# Reading a binding site one change at a time: a minibinder against UPF0311 protein FsymDg_2471

The target is UPF0311 protein FsymDg_2471 from Actinomycetes, and the binder is an 80-residue minibinder. Every structure and every binding outcome below comes from computation, not from a laboratory measurement.

Target sequence: MSETATDAGLDAALTVAEEFVYRAELSPPLAVGTGPFGTRLFFGFAGGRVTGRRINADVLADSGGDWVLIGLDGFGRIDVRGLWRTDDDATIYVQYTGLVEMNEAVGTALQTGGTTSHTDQYLSITLRFETGDERYAWLQRRVFVGRGRLVNGAIEFGVFRID

Starting binder sequence: EEETKREKRIKIRFAIVLMYQGDSDDPDELLDEFLEELRRYQGFSEEEVEKARKLLNDILEEAKKEGAKTKKDFAKALLR

Here is the predicted structure of the unmutated complex.
């Protein structure tokens, strides 16, 4: 008996599909300060919007925020939990982690309420979701990734599904 | 050139402190606190702290000569 063995390791293809744009509006941050693990800030959600063909939602104000930790290596560690309310009244729990390169472009945009391009900084996340609403249960059966930038003082991600 | 990258990271971290830490409006007090936290919590040696102090203080003093008054003014100077 002869079977062709498939090497599914490092040569496996990854496919991504566009899903939605996610814009997070942030409150002025609260500084925890510099401690043994780095500089900690909390950016609470003031609002925001999710726009896509399969989901359209508001980011619920006061539902969470980013507990970002900025290290000596010049990167912030994104750590978010929050809630989205869809236009058709589902509630979605969102959780994501990631990295933001804290360079001059990002610092200036934070200072001025400005905008960066996607190539001005590394800013990427991985997202997971939970909901009891079957219309959006598809969010729970895939891993999602995002690439973002600052846009007029908010953070905007294009969000993609890994298939 | 390696020192230049480290210097940029230190400047950006202190600019973030100036932009968002609200417990003082005095940039010199915030600088002293920032440097002490780096020594106490981030493993900076006394030599590393003094290099960071000189770098940051020179920028603050030059900004004062150019008319900077607020933490926002000083953060702008650090980010240039």
């Amino acid at each position: 008996m002869s079977e062709t063995a498939t090497d599914a390791g490092l040569d496996a293809a990854l496919t991504v599909a566009e899903e939605f744009v996610y814009r997070a509006e942030l409150s002025p941050p609260l500084a925890v300060g510099t401690g043994p693990f780095g500089t900690r800030l909390f950016f609470g959600f003031a609002g925001g919007r999710v726009t896509g063909r399969r989901i359209n939602a508001d980011v619920l104000a006061d539902s969470g925020g980013d507990w970002v930790l900025i290290g000596l290596d010049g990167f912030g560690r994104i750590d978010v939990r929050g809630l989205w309310r869809t236009d058709d009244d589902a509630t979605i729990y969102v959780q994501y982690t990631g990295l933001v390169e804290m360079n001059e472009a990002v610092g200036t945009a934070l200072q001025t309420g400005g905008t960066t391009s996607h190539t001005d900084q590394y800013l990427s996340i991985t997202l997971r979701f939970e909901t009891g609403d079957e219309r959006y249960a598809w969010l729970q059966r895939r891993v999602f990734v995002g690439r973002g930038r600052l846009v007029n003082g908010a953070i905007e991600f294009g969000v993609f599904r890994i298939d | 050139e390696e020192e230049t990258k480290r210097e940029k990271r230190i400047k950006i971290r202190f600019a973030i402190v100036l932009m968002y830490q609200g417990d003082s409006d005095d940039p010199d007090e915030l600088l002293d606190e920032f440097l002490e936290e780096l020594r106490r919590y981030q493993g900076f040696s006394e030599e590393e702290v003094e290099k960071a102090r000189k770098l940051l203080n020179d920028i603050l003093e030059e900004a004062k000569k150019e008319g900077a008054k607020t933490k926002k003014d000083f953060a702008k100077a650090l980010l240039r």

The site on the target has three parts. One is a helix, with E104, G107, T108, L110, Q111 and T112. Another is a set of strands, including G33, T34, G35, T39, L41 and I70. The third is the loops, which supply P29, P36, L72, D73, M102 and N103. The surface is mixed: L41, I70, L72 and L110 are greasy, T34, T39 and Q111 are polar, and the glycines offer no side chain at all.

The binder faces this site mainly with helices 1, 2 and 4. Each variant below carries one change, made on the parent, meaning the best design so far. The first parent is the starting design.

## Q42->I

Q42 sits on the binder's helix 2. Its side chain hydrogen-bonds to the backbone of the target's G35 and also packs against L72. How would binding to the target shift if the binder took on Q42->I?

Prediction: it would probably weaken, so the parent stays as it is. The model finds no clear placement for I42 against the target. Isoleucine is greasy enough for L72, but its side chain cannot hydrogen-bond, so losing the link to G35 is a likely part of the cost.

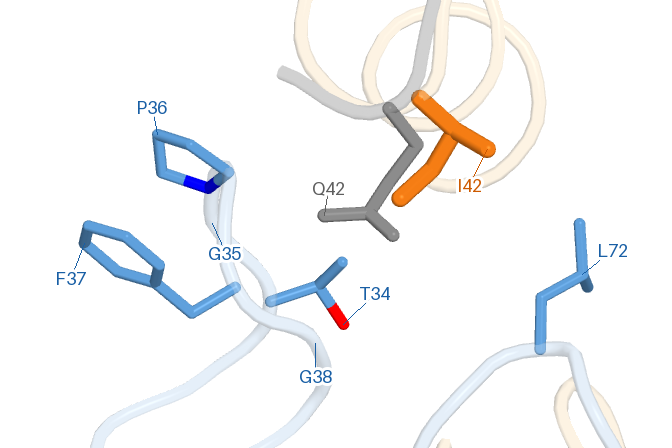
Close-up of Q42->I, with the old side chain in gray, the new one in orange and target residues including G35 and L72 in blue. These views use one predicted model apiece and draw its polar contacts as dashes; a bond that most other predictions lack is treated as absent in the text.

## I12->N

I12, on helix 1 of the binder, rests against M102, N103 and E104 of the target. Would you expect I12->N to loosen this binder's hold on the target?

Prediction: yes, it probably loosens, and the parent is kept. N12 has no reliable position at the interface in the model. Asparagine is smaller and polar, so it probably cannot replace the greasy contact that isoleucine makes, notably with M102.

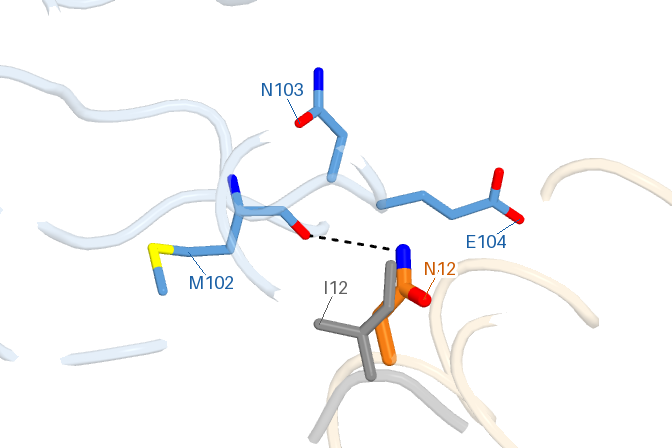
Close-up of I12->N, with target residues M102, N103 and E104.

## R13->L

R13 is one residue further along helix 1. In the parent it hydrogen-bonds to the target's T39 and packs on L72. True or false: R13->L would cost the binder some of its binding to the target.

Prediction: false; the binder is expected to gain binding, and the L13 variant becomes the new parent. The hydrogen bond goes, but L13 now packs on T39, I70 and L72, and the binder's own L38 also reaches L72. The likely reason is that an uncharged, greasy side chain suits I70 and L72 better than a charged one does.

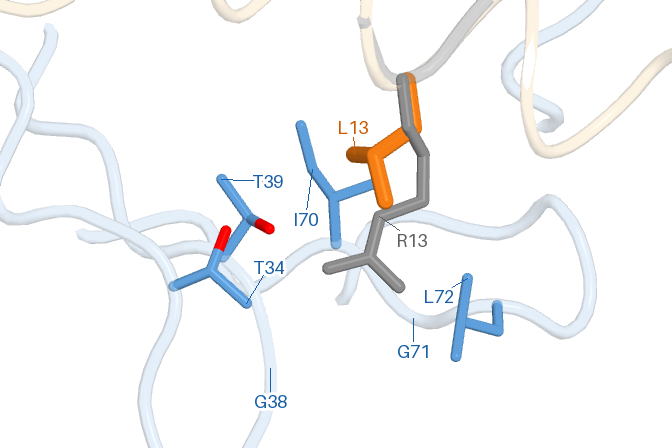
Close-up of R13->L, with target residues including T39, I70 and L72.

## Y20->M

Y20, also on helix 1, packs against P29 and L41 of the target. Classify the Y20->M variant as affinity-enhancing, affinity-reducing, or neutral toward the target.

Prediction: affinity-reducing, and by a large margin, so Y20 remains in the parent. No dependable pose emerges for M20. Methionine is greasy too, so greasiness alone does not seem to be enough here; the broad aromatic ring of tyrosine is probably what suits P29 and L41.

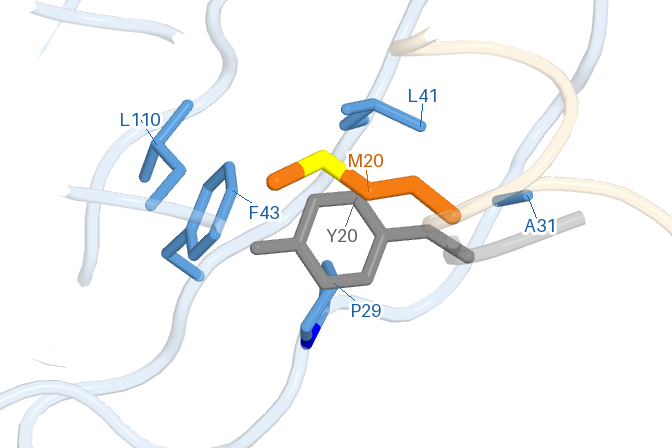
Close-up of Y20->M, with target residues including P29 and L41.

## M19->R

M19 neighbors Y20 on helix 1 and lies against L110 and Q111 on the target's helix. How would binding to the target shift if the binder took on M19->R?

Prediction: it would probably strengthen, and R19 is carried into the new parent. Yet R19 itself makes only light contact with Q111. Other binder residues shift: I16 reaches L41, Q42 packs on T34, and the side chain of E37 hydrogen-bonds to the backbone of T34, while L38 lets go of L72. The contacts at position 19 do not explain the gain; the new ones elsewhere may contribute.

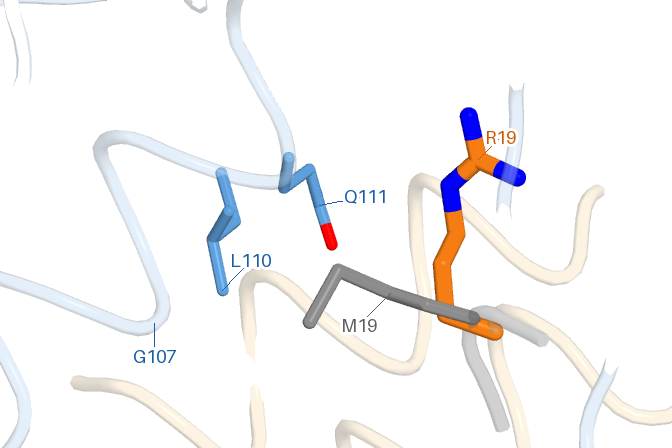
Close-up of M19->R, with target residues G107, L110 and Q111.

## Y41->K

Y41, on helix 2, packs against G35 and P36 of the target. Would you expect Y41->K to loosen this binder's hold on the target?

Prediction: yes, it loosens greatly, and the parent is unchanged. The model cannot place K41 with any certainty. Lysine swaps an aromatic ring for a flexible, charged chain, which is probably a poor partner for a proline and a glycine.

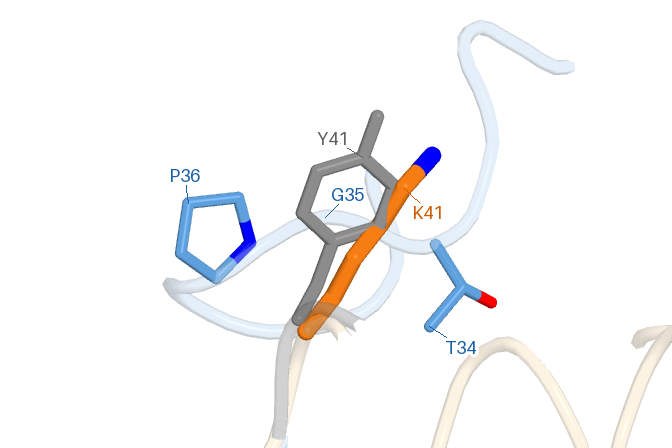
Close-up of Y41->K, with target residues T34, G35 and P36.

## Q42->Y

Position 42 comes up again, now with L13 and R19 in the parent. Here Q42 packs on T34 and L72 of the target, and its side chain hydrogen-bonds to the backbone of G35. True or false: Q42->Y would cost the binder some of its binding to the target.

Prediction: false; binding is expected to improve, and Y42 joins the parent. Y42 itself keeps only L72. Around it, the binder's R9 also packs on L72, and Q21 packs on G33 and hydrogen-bonds to T34. In exchange, L13 gives up T39 and I70, and I16 gives up L41. A large aromatic ring against L72 probably helps, though the rearranged neighbors may matter as much.

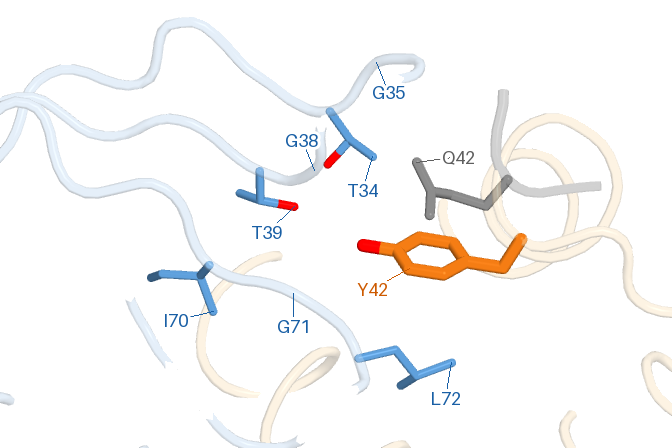
Close-up of Q42->Y, with target residues including T34, G35 and L72.

## K76->Q

K76 lies on helix 4 and only grazes Q111 on the target's helix. Classify the K76->Q variant as affinity-enhancing, affinity-reducing, or neutral toward the target.

Prediction: neutral, so the parent keeps K76. Q76 makes light contact with Q111 and T112, hardly more than lysine managed. One polar side chain with a weak touch has replaced another, which probably explains why so little changes.

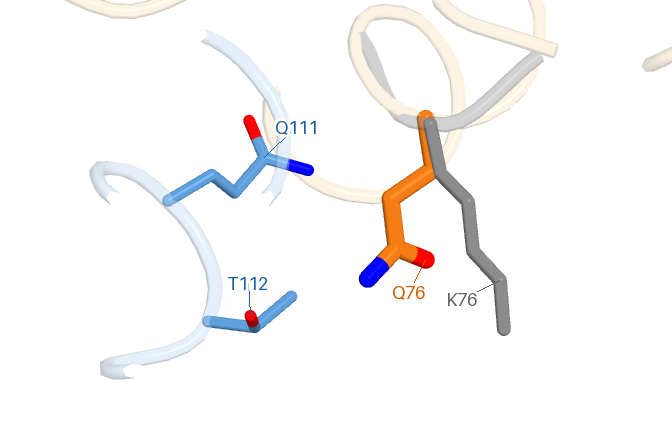
Close-up of K76->Q, with target residues Q111 and T112.

## V17->S

V17 is on helix 1 and makes slight contact with the target's T34 and T39. How would binding to the target shift if the binder took on V17->S?

Prediction: it would probably weaken a great deal, and V17 stays. S17 holds no lasting contact with the target, and both R9 and L13 lose their packing on L72. Such slight contacts cannot account for so large a drop by themselves. Serine is smaller and more polar than valine, and the loss at L72 suggests that the effect spreads to neighboring residues.

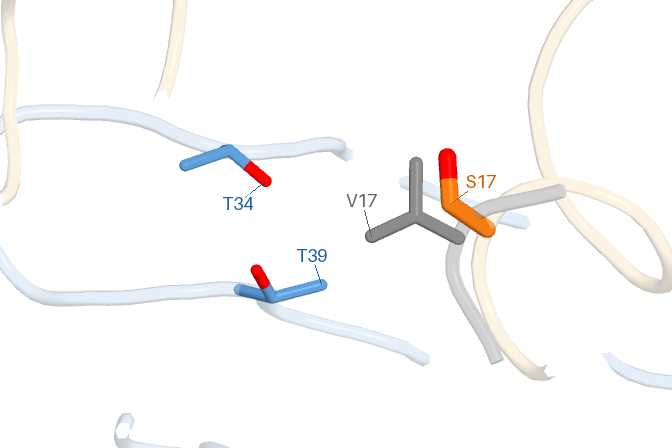
Close-up of V17->S, with target residues T34 and T39.

## L79->A

L79, near the end of helix 4, packs on G107 of the target's helix. Would you expect L79->A to loosen this binder's hold on the target?

Prediction: yes, by a wide margin, and the parent stands. The modelled position of A79 is too uncertain to read contacts from. Alanine is still nonpolar but much smaller, so the missing bulk is the likely problem.

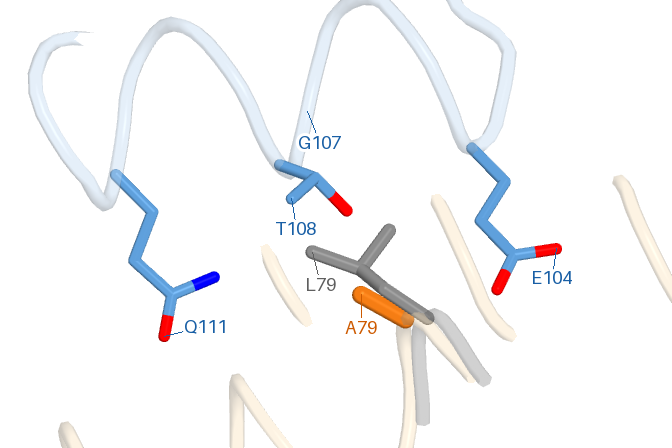
Close-up of L79->A, with target residues E104, G107, T108 and Q111.

## E37->R

E37, on helix 2, packs against the target's T34. True or false: E37->R would cost the binder some of its binding to the target.

Prediction: true, some binding is expected to be lost, and E37 is retained. At first sight R37 looks well placed: it still packs on T34, its side chain hydrogen-bonds to the backbone of T34, and L13 regains I70. However, Q21 loses both its packing on G33 and its hydrogen bond to T34. That loss may outweigh the gains, but the contacts do not settle the matter.

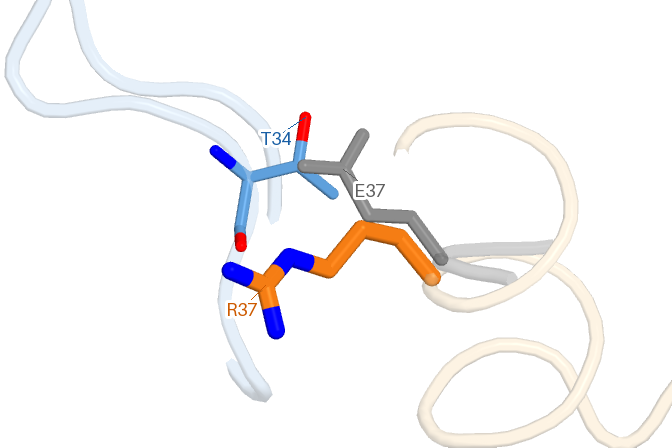
Close-up of E37->R, with target residue T34.

## K72->S

K72 is on helix 4. Its backbone hydrogen-bonds to the target's Q111, and the residue also packs on Q111. Classify the K72->S variant as affinity-enhancing, affinity-reducing, or neutral toward the target.

Prediction: affinity-reducing, so the parent keeps K72. S72 has only a faint contact with Q111, and the backbone hydrogen bond no longer appears. Serine's much shorter side chain probably offers too little to pack there.

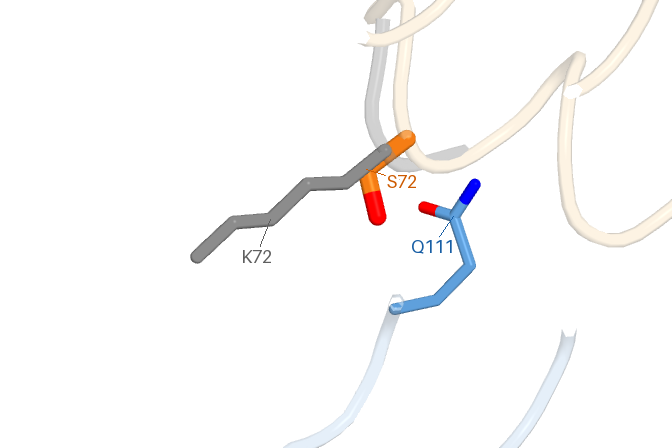
Close-up of K72->S, with target residue Q111.

## L79->S

L79 is tested again, in the same parent, where it packs on the target's G107. How would binding to the target shift if the binder took on L79->S?

Prediction: it would probably weaken severely, and L79 is kept. S79 does not settle into a trustworthy pose. Serine is both small and polar; since alanine, small but nonpolar, is also predicted to do far worse, lost size is probably a major part of the trouble.

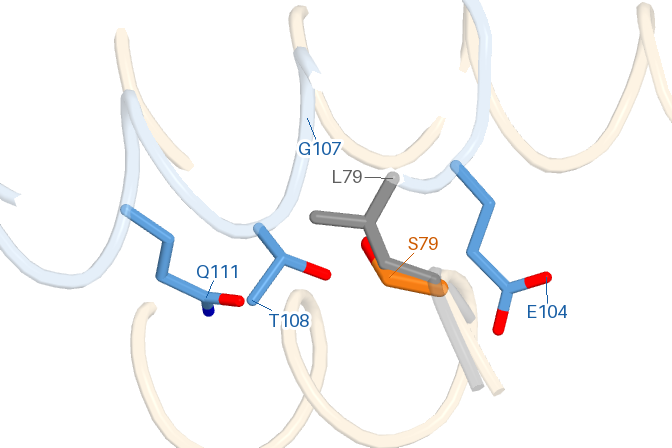
Close-up of L79->S, with target residues E104, G107, T108 and Q111.

## Y42->H

The parent now has Y42 on helix 2, packed on the target's L72. Would you expect Y42->H to loosen this binder's hold on the target?

Prediction: yes, it loosens markedly, and Y42 stays. H42 still packs on L72, and L38 joins it there. But R9 and F44 both lose L72, and Y41 loses T34. Histidine is aromatic too, though smaller and more polar than tyrosine, so it is probably less able to support this greasy cluster.

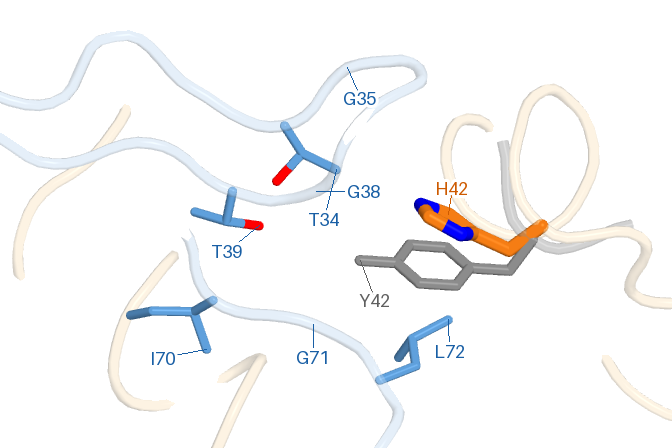
Close-up of Y42->H, with target residues including T34, G35 and L72.

## K76->M

K76 is still in the parent, brushing Q111 from helix 4. True or false: K76->M would cost the binder some of its binding to the target.

Prediction: false; binding is expected to increase, and M76 enters the parent. M76 packs on T108, Q111 and T112, where lysine had only a marginal touch. A long, uncharged, greasy side chain probably covers this stretch of the target's helix better than either lysine or glutamine.

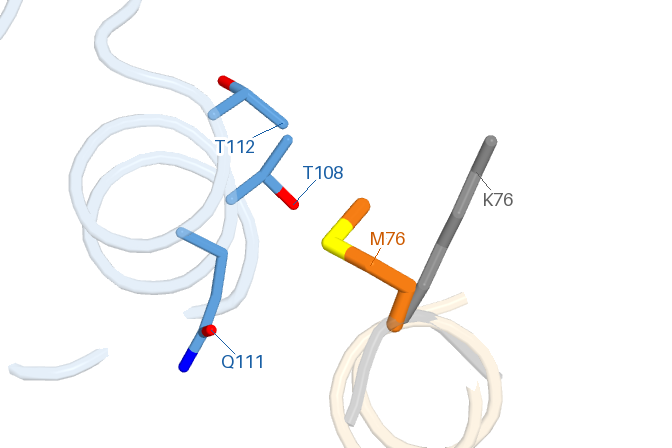
Close-up of K76->M, with target residues T108, Q111 and T112.

## R19->M

This change restores the starting residue at position 19, now in a parent with L13, Y42 and M76. R19 packs on the target's Q111 and hydrogen-bonds to it. Classify the R19->M variant as affinity-enhancing, affinity-reducing, or neutral toward the target.

Prediction: affinity-reducing, so R19 remains. M19 still packs on Q111 but loses its hydrogen bond; Y20 gains one to the same residue, apparently without making up the difference. Arginine's polar, charged end probably suits Q111 better than methionine's greasy one.

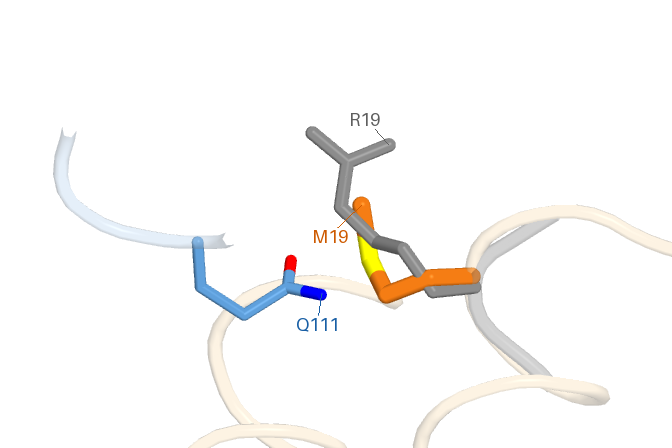
Close-up of R19->M, with target residue Q111.

## The final design

The best design overall is the last parent, which differs from the start by R13->L, M19->R, Q42->Y and K76->M. Its binding is predicted to be far better than that of the starting design.

Final binder sequence: EEETKREKRIKILFAIVLRYQGDSDDPDELLDEFLEELRRYYGFSEEEVEKARKLLNDILEEAKKEGAKTKKDFAMALLR

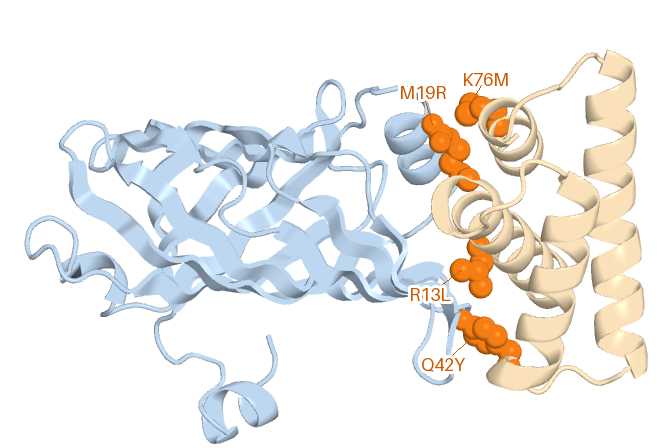
The whole final complex, with the target in pale blue, the binder in pale orange and the side chains that differ from the start as orange spheres.

## What this target wants from a binder

Around L72, the predictions favor greasy and aromatic side chains. Leucine is preferred to arginine at position 13. At position 42 tyrosine is preferred to glutamine and histidine; isoleucine also fell short of glutamine, though in an earlier parent, so greasiness alone is not a safe guide there. Nearby, Y41 against G35 and P36 should not give way to lysine, nor Y20 against P29 and L41 to methionine.

Along the target's helix, the needs change from place to place. Position 79 favors leucine's bulk beside G107, and both smaller replacements are predicted to be very costly. Position 76 favors methionine over T108, Q111 and T112, while lysine and glutamine come out about equal. Position 19 favors arginine over methionine in both parents tested, although its contacts explain this only in the later one. K72 is worth keeping for its hold on Q111.

At the remaining positions tested, the predictions favor keeping I12 against M102, N103 and E104, V17 near T34 and T39, and E37 against T34. Each rests on a single substitution, so the rule behind it is less certain. The changes to avoid are polar replacements at I12 and V17, and trimming L79. E37->R adds a caution: a new hydrogen bond does not guarantee a better predicted binder if neighboring contacts are lost.